Engineer: An arginine stands beside a run of hydrophobic helical side chains on the target, the DUF732 domain-containing protein from Williamsia herbipolensis.

The target sequence is: MTGVAAALVVSVAACGSTAAPSATGSSSSSVSPPSSASRTPSPAEQSAAAELEKAIGATRDQAFLGILQISSLQYGDLKFADDATLVATAQKTCTDLASGAPRQSVVTEVAQNYGGDTRRADFFVTQATSTFCP

The starting minibinder is: SEEEKREKLRVFKFLIERASEFLKSQVENMLKNGMFKYFAKIFVYFLFYPLLKPLFKFVSKDDDDDNEEEYEELFEDFYKTFEELIEKIEKHNN

Predicted structure:
């Protein structure tokens, strides 16, 4: 019988009988300090941050593609498709892993692009994770 | 105004810190995952130089010459970060 492995504490979520709010409400209901809302960045400064983030993203893409290119010297051809497809596949790898997909399943899926070669697929997933995952 | 000048410097400091954190993170990941050590320095150059463009663009849009020294100090910090990462790669390769 395959055990159900939902062992974890998550089950402590909100068994919500009432918690009586404490009756000690006397007090300093002084409002939170005014937040520094007056520090709102200007549109030009927001645009500069957005431009930097765009450059970071493009640089990340190129670094990943360069890793595949150079490592092909060791692994055999790692670029199974055009650059856009490679980056999209790496991003999907990261998204799938973040969604809880088992790593082995992701490696097996990527291996389809390499004719079933899990060695190249494992390398791809490792580099994709290192480059695109937080 | 002095307040506007201070806000622009705060934003630029944030941009520099964000760019530096990105470079550090990428180098750490490359070293952890066994990047070909002969090409790691070239990759750091390819990571570093594209980030200079938006940083210089921000500074050149600011007509206020009063911030010039502070911008130079922040760029020097960014260049020091870059040099430290190059040295880290060289030590790792030994």
């Amino acid at each position: 019988m395959t055990g159900v492995a939902a062992a974890l504490v998550v089950s402590v979520a909100a068994c919500g009988s009432t918690a009586a709010p404490s009756a000690t409400g006397s007090s300093s209901s002084s409002v939170s300090p005014p937040s520094s809302a007056s520090r709102t960045p200007s549109p030009a400064e927001q645009s500069a941050a957005a431009e930097l983030e765009k450059a970071i993203g493009a640089t990340r893409d190129q670094a990943f593609l360069g890793i595949l290119q150079i490592s092909s010297l060791q692994y055999g051809d790692l670029k199974f498709a055009d650059d856009a497809t490679l980056v999209a596949t790496a991003q999907k790898t990261c998204t799938d892993l973040a969604s809880g997909a088992p790593r082995q399943s992701v490696v097996t899926e990527v291996a389809q692009n390499y004719g079933g070669d899990t060695r190249r697929a494992d390398f791809f997933v490792t580099q994709a994770t290192s480059t695109f995952c937080p | 105004s002095e307040e506007e000048k201070r806000e622009k410097l705060r934003v630029f400091k944030f941009l520099i810190e964000r760019a530096s954190e990105f470079l550090k993170s990428q180098v750490e990941n490359m070293l952890k995952n066994g990047m070909f050590k002969y090409f790691a320095k070239i990759f750091v150059y390819f990571l570093f130089y594209p980030l200079l463009k938006p940083l210089f663009k921000f500074v050149s849009k600011d007509d206020d010459d009063d911030n010039e020294e502070e911008y130079e100090e922040l760029f020097e910090d960014f260049y020091k970060t870059f040099e430290e990462l190059i040295e880290k790669i060289e030590k790792h390769n030994n």

How does the binder meet that site?

Analyst: The arginine is the target's R60. The binder's first helix lies along target E45, A48, A49, L52 and I56, while its second reaches from E51 and A55 past T59 to I67 and I70. Every structure and effect here is computed, not measured, with outcomes drawn from comparing predicted interfaces. Each candidate is judged against the incumbent, the best design so far.

Engineer: Binder K8 grazes target E45, and F22 rests against target I56 and T59. Can you tell me whether K8R with F22N improves or worsens binding?

Analyst: It worsens predicted binding sharply, and no reliable complex emerges. Arginine keeps the charge while asparagine gives up a hydrophobic ring, so F22N is the likelier cause, though the pair can't be separated.

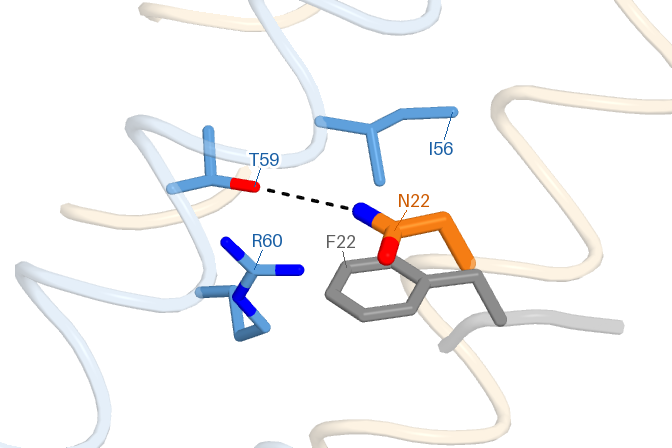
F22N near target I56, T59 and R60, with the old side chain gray, the new one orange and target residues blue. The close-ups each come from a single predicted structure, whose polar contacts are dashed; the discussion ignores those that don't recur across predictions.

Engineer: P50, in the second helix, brushes target A55 and T59. Explain what P50L does to binding.

Analyst: It severely impairs predicted binding, leaving the binder's placement uncertain. Such light contacts don't explain that. Proline may shape the helix in a way the fit requires, or leucine may be too large.

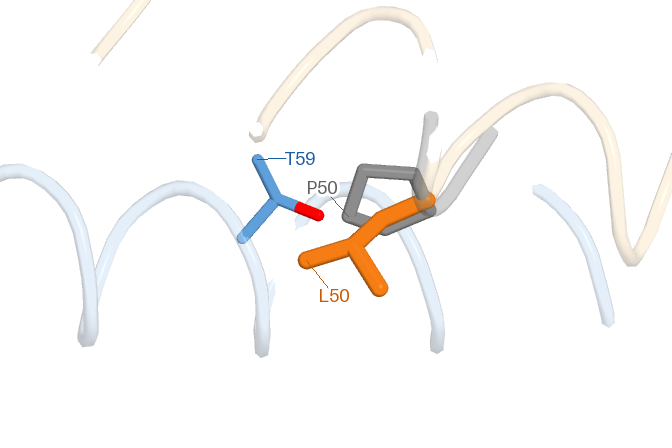
P50L beside target T59, overlaid on the incumbent's pose.

Engineer: Binder E7 sits near the like charge of target E45, and Q26 skims target R60, S130 and T131. Is the interaction likely to be reinforced by E7H with Q26E?

Analyst: No, likely badly undermined, with no trustworthy arrangement. Removing a repulsion and putting an acid near R60 both sound helpful, so the contacts offer no explanation.

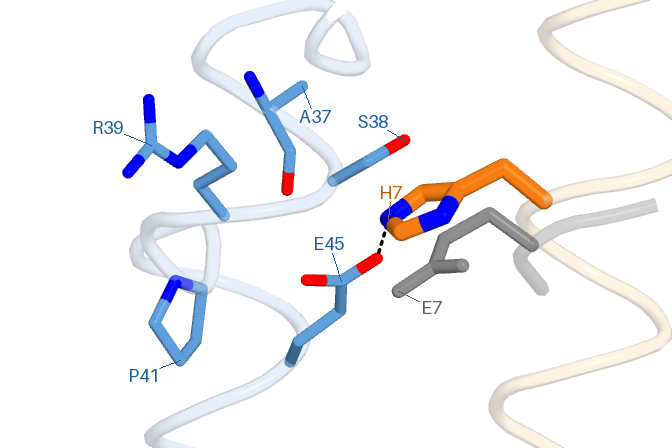
E7H with target R39, P41 and E45.

Engineer: Another candidate pairs E7M, at that same acid, with L51W, where the binder's leucine meets target A55 and I56. Does that improve or worsen binding?

Analyst: The prediction is far worse, without a dependable docking. Tryptophan may overfill a space that suits leucine, but E7M could contribute too.

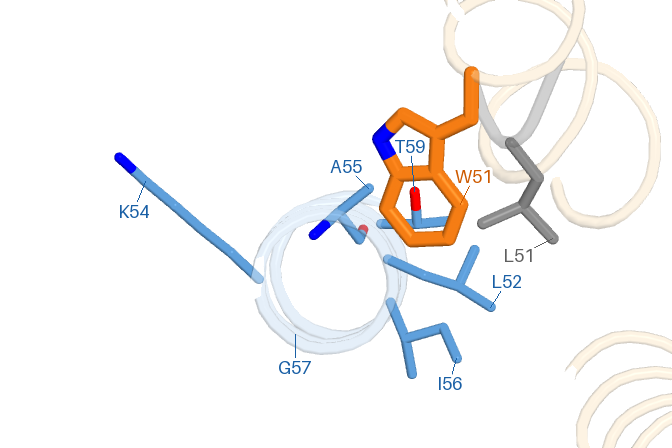
L51W near target L52, A55, I56 and T59, overlaid on the incumbent's pose.

Engineer: L47, in the second helix, leans on target T59. What does L47K do?

Analyst: It impairs predicted binding. Lysine keeps T59 and hydrogen bonds to target Q62, but the binder shifts. Its M30 and N33 gain target A63 and Q127, while V11 loses E45 and L15 loses A48. The new polar contacts apparently don't repay that loosening.

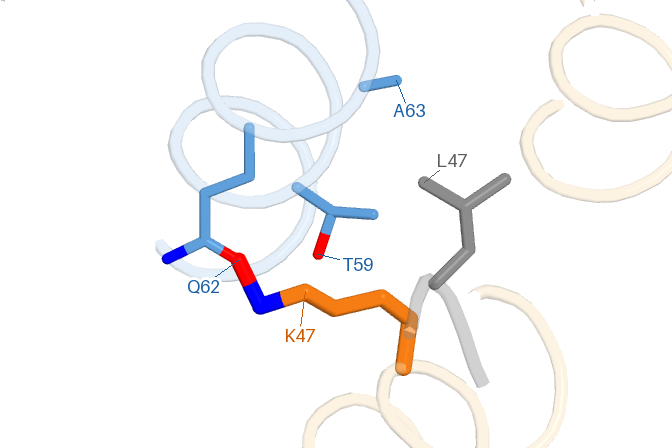
L47K with target T59, Q62 and A63.

Engineer: Binder L15 nestles among target A48, A49 and L52, and N33 hydrogen bonds to target S130. Is L15Y with N33Q likely to reinforce the interaction?

Analyst: No, it is likely to weaken it greatly, and no convincing complex forms. Tyrosine may crowd the alanines, or the longer glutamine may misplace its amide. Neither is isolated here.

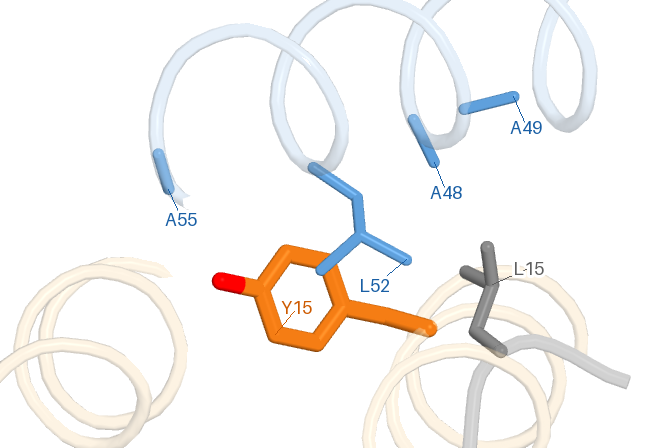
L15Y with target A48, A49, L52 and A55.

Engineer: Does N33D alone, at that bond to target S130, improve or worsen binding?

Analyst: It worsens it in the model. Aspartate retains the hydrogen bond, though the pose moves. The contacts leave the loss unexplained, but a charge may be costlier to shield from water than an amide.

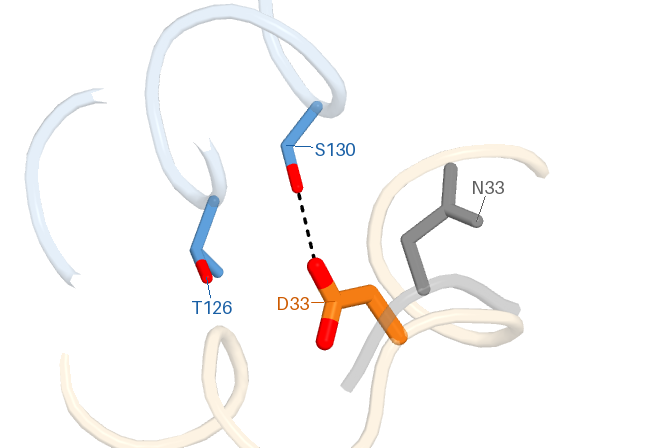
N33D with target T126 and S130.

Engineer: Binder L15 covers that patch around target L52, and K57 forms a salt bridge with target E51. Explain what L15K with K57N does.

Analyst: It impairs predicted binding heavily, and the binder finds no clear seat. One mutation puts charge on a nonpolar patch and the other removes a charge pair, so either could be responsible.

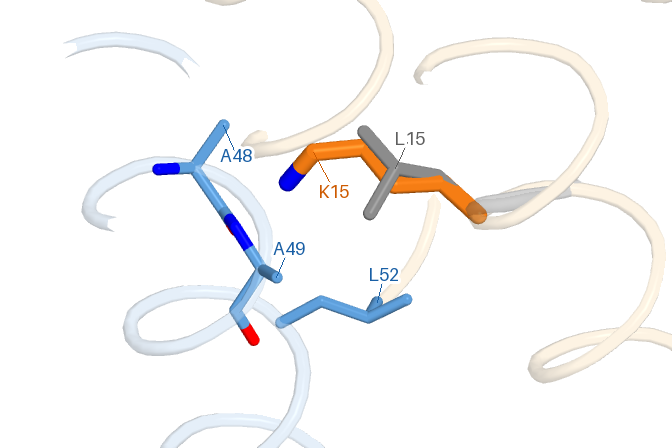
L15K near target A48, A49 and L52, overlaid on the incumbent's pose.

Engineer: Is the interaction likely to be reinforced by F22E, replacing the binder's ring against target I56 and T59?

Analyst: No, likely severely undermined, with no credible docking. Even with target R60 nearby, an acid seems unable to replace hydrophobic cover over I56. That also fits the earlier candidate containing F22N.

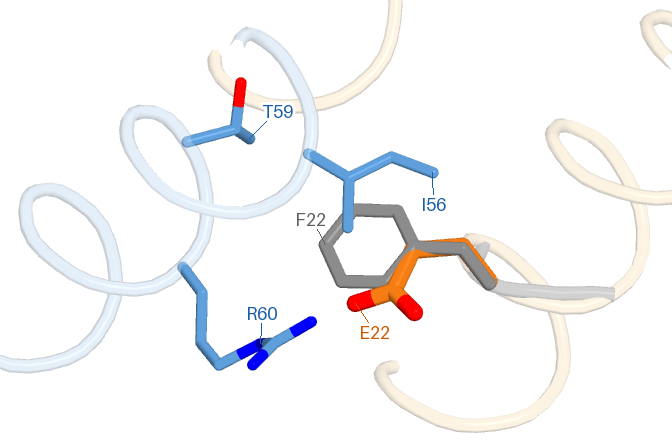
F22E near target I56, T59 and R60, overlaid on the incumbent's pose.

Engineer: N29, in the first helix, only just reaches target S130. Does N29Y improve or worsen binding?

Analyst: It worsens predicted binding by a wide margin, and the complex becomes uncertain. A large ring may not fit where the target's last helix gives way to its tail.

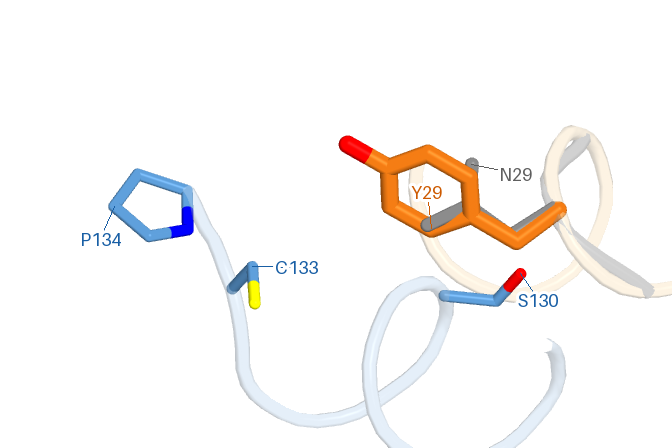
N29Y near target S130, C133 and P134, overlaid on the incumbent's pose.

Engineer: Binder Q26 lightly meets target R60, S130 and T131, while F36, in the loop, lies against target I70 and Q74. What do Q26L and F36Y do together?

Analyst: They impair predicted binding. Leucine just grazes T131, tyrosine has no lasting partner, and the shifted binder loses the contact between its L15 and target A48. Lost packing may explain it, but the blame can't be divided.

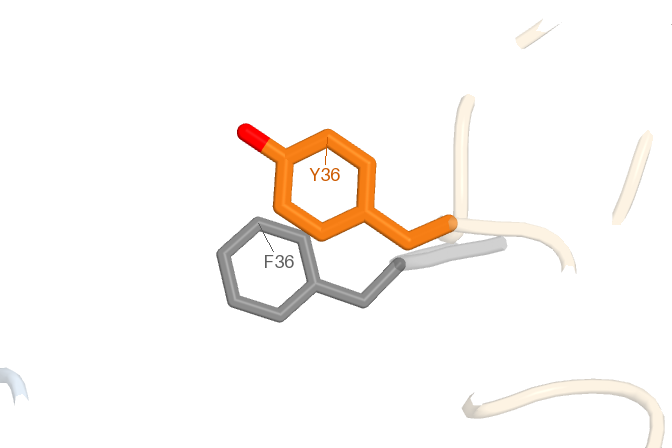
F36Y, with no target residue close enough to be drawn.

Engineer: Binder A19 has a faint contact with target L52, and E7 is near target E45. Is E7N with A19E likely to reinforce the interaction?

Analyst: No, likely greatly undermined. N7 has no stable partner, while E19 meets target I56 and forms a salt bridge with R60, but in a different binding arrangement. An attractive charge pair seems to count for little if the original fit is lost.

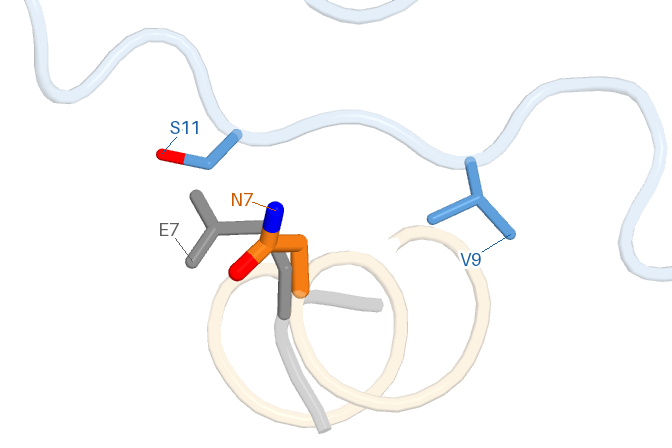
E7N with target V9 and S11.

Engineer: Back at the binder's light touch on target S130, does N29H improve or worsen binding?

Analyst: It worsens the prediction, though less than tyrosine does. Histidine presses more fully against S130 and the pose shifts. Both results suggest that rings fit poorly here, the larger one especially.

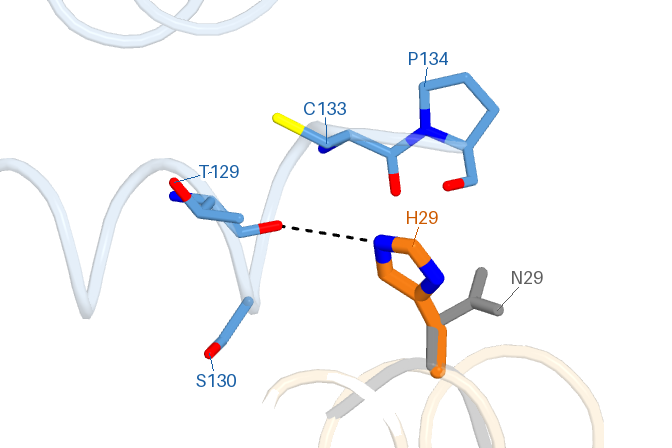
N29H with target T129, S130, C133 and P134.

Engineer: Explain what L15V does on its own, where the binder's leucine spans target A48, A49 and L52.

Analyst: It impairs predicted binding. Valine keeps A48 and L52 but misses A49. As the binder moves, its Q26 bonds to the backbone of target T131, but R18 leaves target I56 and K57 loses its bridge to E51. Leucine's reach and shape probably matter, consistent with the tyrosine and lysine candidates.

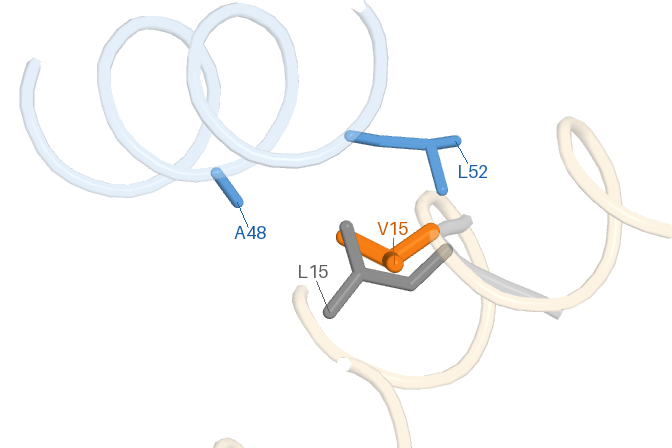
L15V with target A48 and L52.

Engineer: Binder V11 rests on target E45, the acid near E7. Is E7V with V11H likely to reinforce the interaction?

Analyst: No, likely undermined. In a shifted pose, V7 meets target R39, and H11 stays against E45 while bonding to its backbone. Those gains don't explain the decline. Every candidate replacing E7 fares worse, but each carries another mutation too.

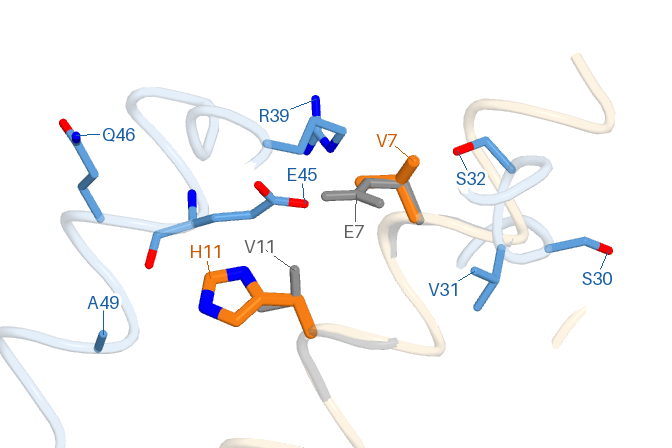
E7V and V11H with target R39, E45, Q46 and A49.

Engineer: F46, in the second helix, has only glancing contact with target T59. Does F46Y improve or worsen binding?

Analyst: It worsens predicted binding. Tyrosine lies across target A63, G66 and I70, while binder K57 loses its packing against target E51. The added hydroxyl may be poorly satisfied on that nonpolar surface.

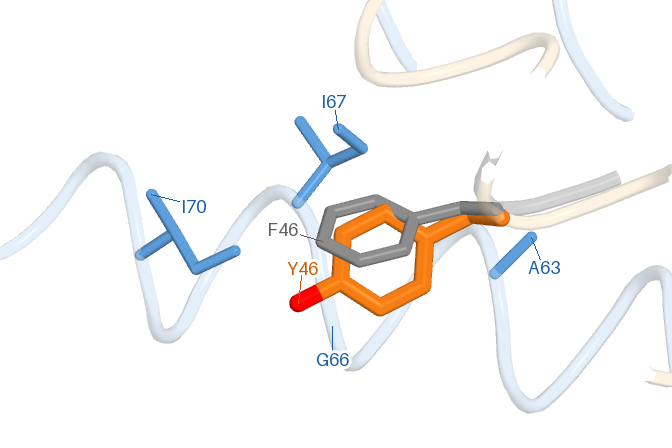
F46Y with target A63, G66, I67 and I70.

Engineer: F39, in the same helix, sits against target I70. Explain what F39Y does.

Analyst: It enhances predicted binding, and this candidate becomes the incumbent. Tyrosine meets target S71 and F123 and hydrogen bonds to Q74, so this hydroxyl has a partner, which probably helps.

The pose also adjusts. Binder N29 bonds to the target backbone at T129 and C133, and I42 gains target I67. Those gains appear to outweigh lost packing by binder L15, P54 and K57 against target A49, A55 and E51, respectively.

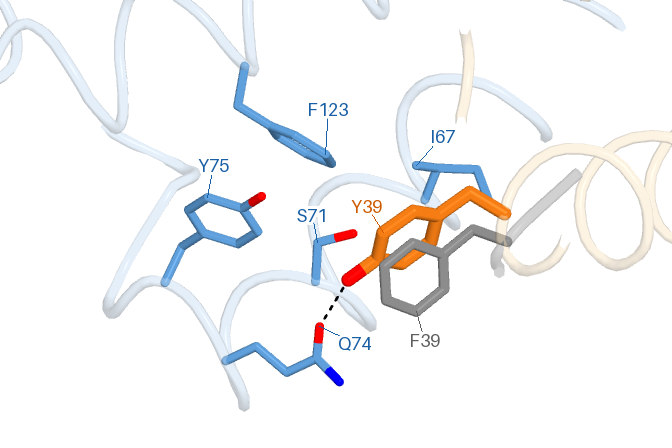
F39Y with target I67, S71, Q74, Y75 and F123.

Engineer: With F39Y carried forward, the binder's loop residue M35 touches target Q127, and F43 contacts target A63, I67 and T131. Is M35V with F43S likely to reinforce the interaction?

Analyst: Yes, likely reinforced, so both join the incumbent. Valine keeps Q127 and serine keeps only I67. Binder F22 gains target R60 and I42 gains I70, although N29 loses backbone bonds to target T129 and S130. Smaller side chains may let their neighbours settle better, but neither mutation can take the credit alone.

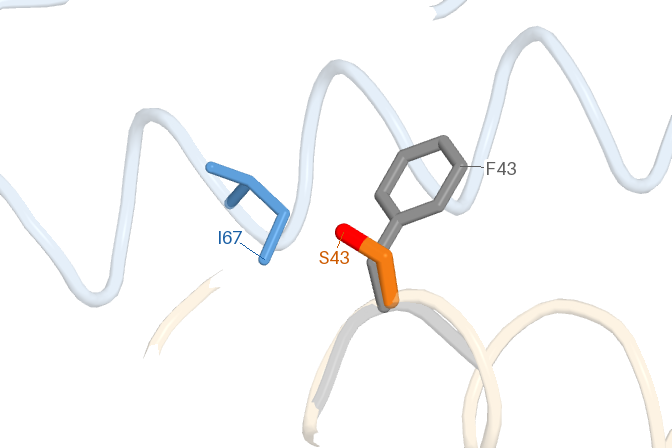
F43S with target I67.

Engineer: Binder R18 lies along target L52 and I56 and bridges to E53, despite the like charge of R60 nearby. K57 bridges to target E51. Does R18E with K57R improve or worsen binding?

Analyst: It worsens predicted binding sharply. E18 loses the packing and faces the like charge of E53, while R57 holds no consistent contact. The pose shifts, parting binder V35 from target Q127 and Y39 from I67. Charge reversal is the likelier cause, though both bridges disappear together.

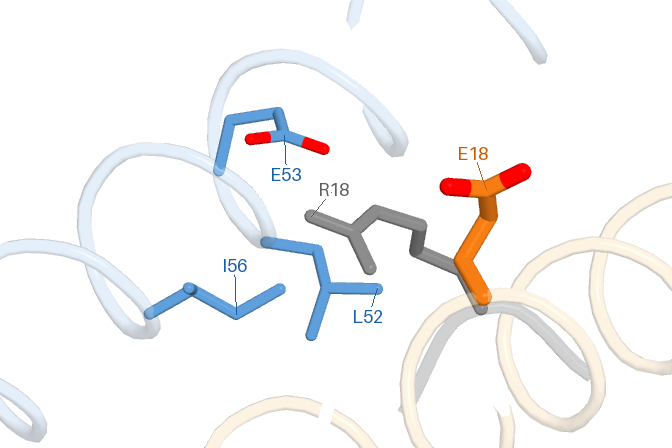
R18E with target L52, E53 and I56.

Engineer: Which design comes out best overall?

Analyst: The one carrying F39Y, M35V and F43S. It is predicted to bind far better than the start, with a confidently modelled interface.

Its sequence is: SEEEKREKLRVFKFLIERASEFLKSQVENMLKNGVFKYYAKISVYFLFYPLLKPLFKFVSKDDDDDNEEEYEELFEDFYKTFEELIEKIEKHNN

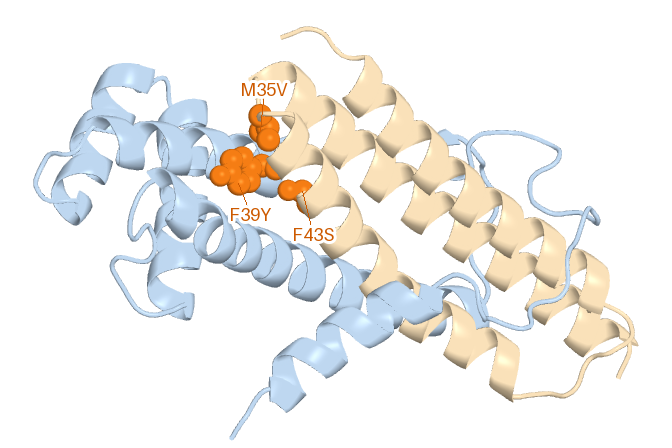
The whole final complex, with the target pale blue, the binder pale orange and side chains that differ from the start as orange spheres.

Engineer: So what does this target want from a binder?

Analyst: The predictions favor hydrophobic cover along its helical face. That means binder L15 against target A48 and L52, F22 against I56 and R60, and L47, P50 and L51 around A55, I56 and T59. Binder I42 and F46 cover target I67 and I70.

They favor polar groups with matching partners: binder Y39 bonding to target Q74, R18 pairing with E53, and K57 with E51. Neutral amides at binder 26, 29 and 33 suit the stretch from target T129 to C133, and smaller residues at 35 and 43 work as a pair. Binder E7 ends up bonded to target S42, so its apparent repulsion is a weak reason to replace it.

The predictions argue against charge at binder 22, 33 or 47, rings at 29, a shorter side chain at 15, tyrosine at 46 and leucine at 50. With less certainty, because the mutations come paired, they also disfavor an acid at 18 or 19, bulk or charge at 15, and tryptophan at 51.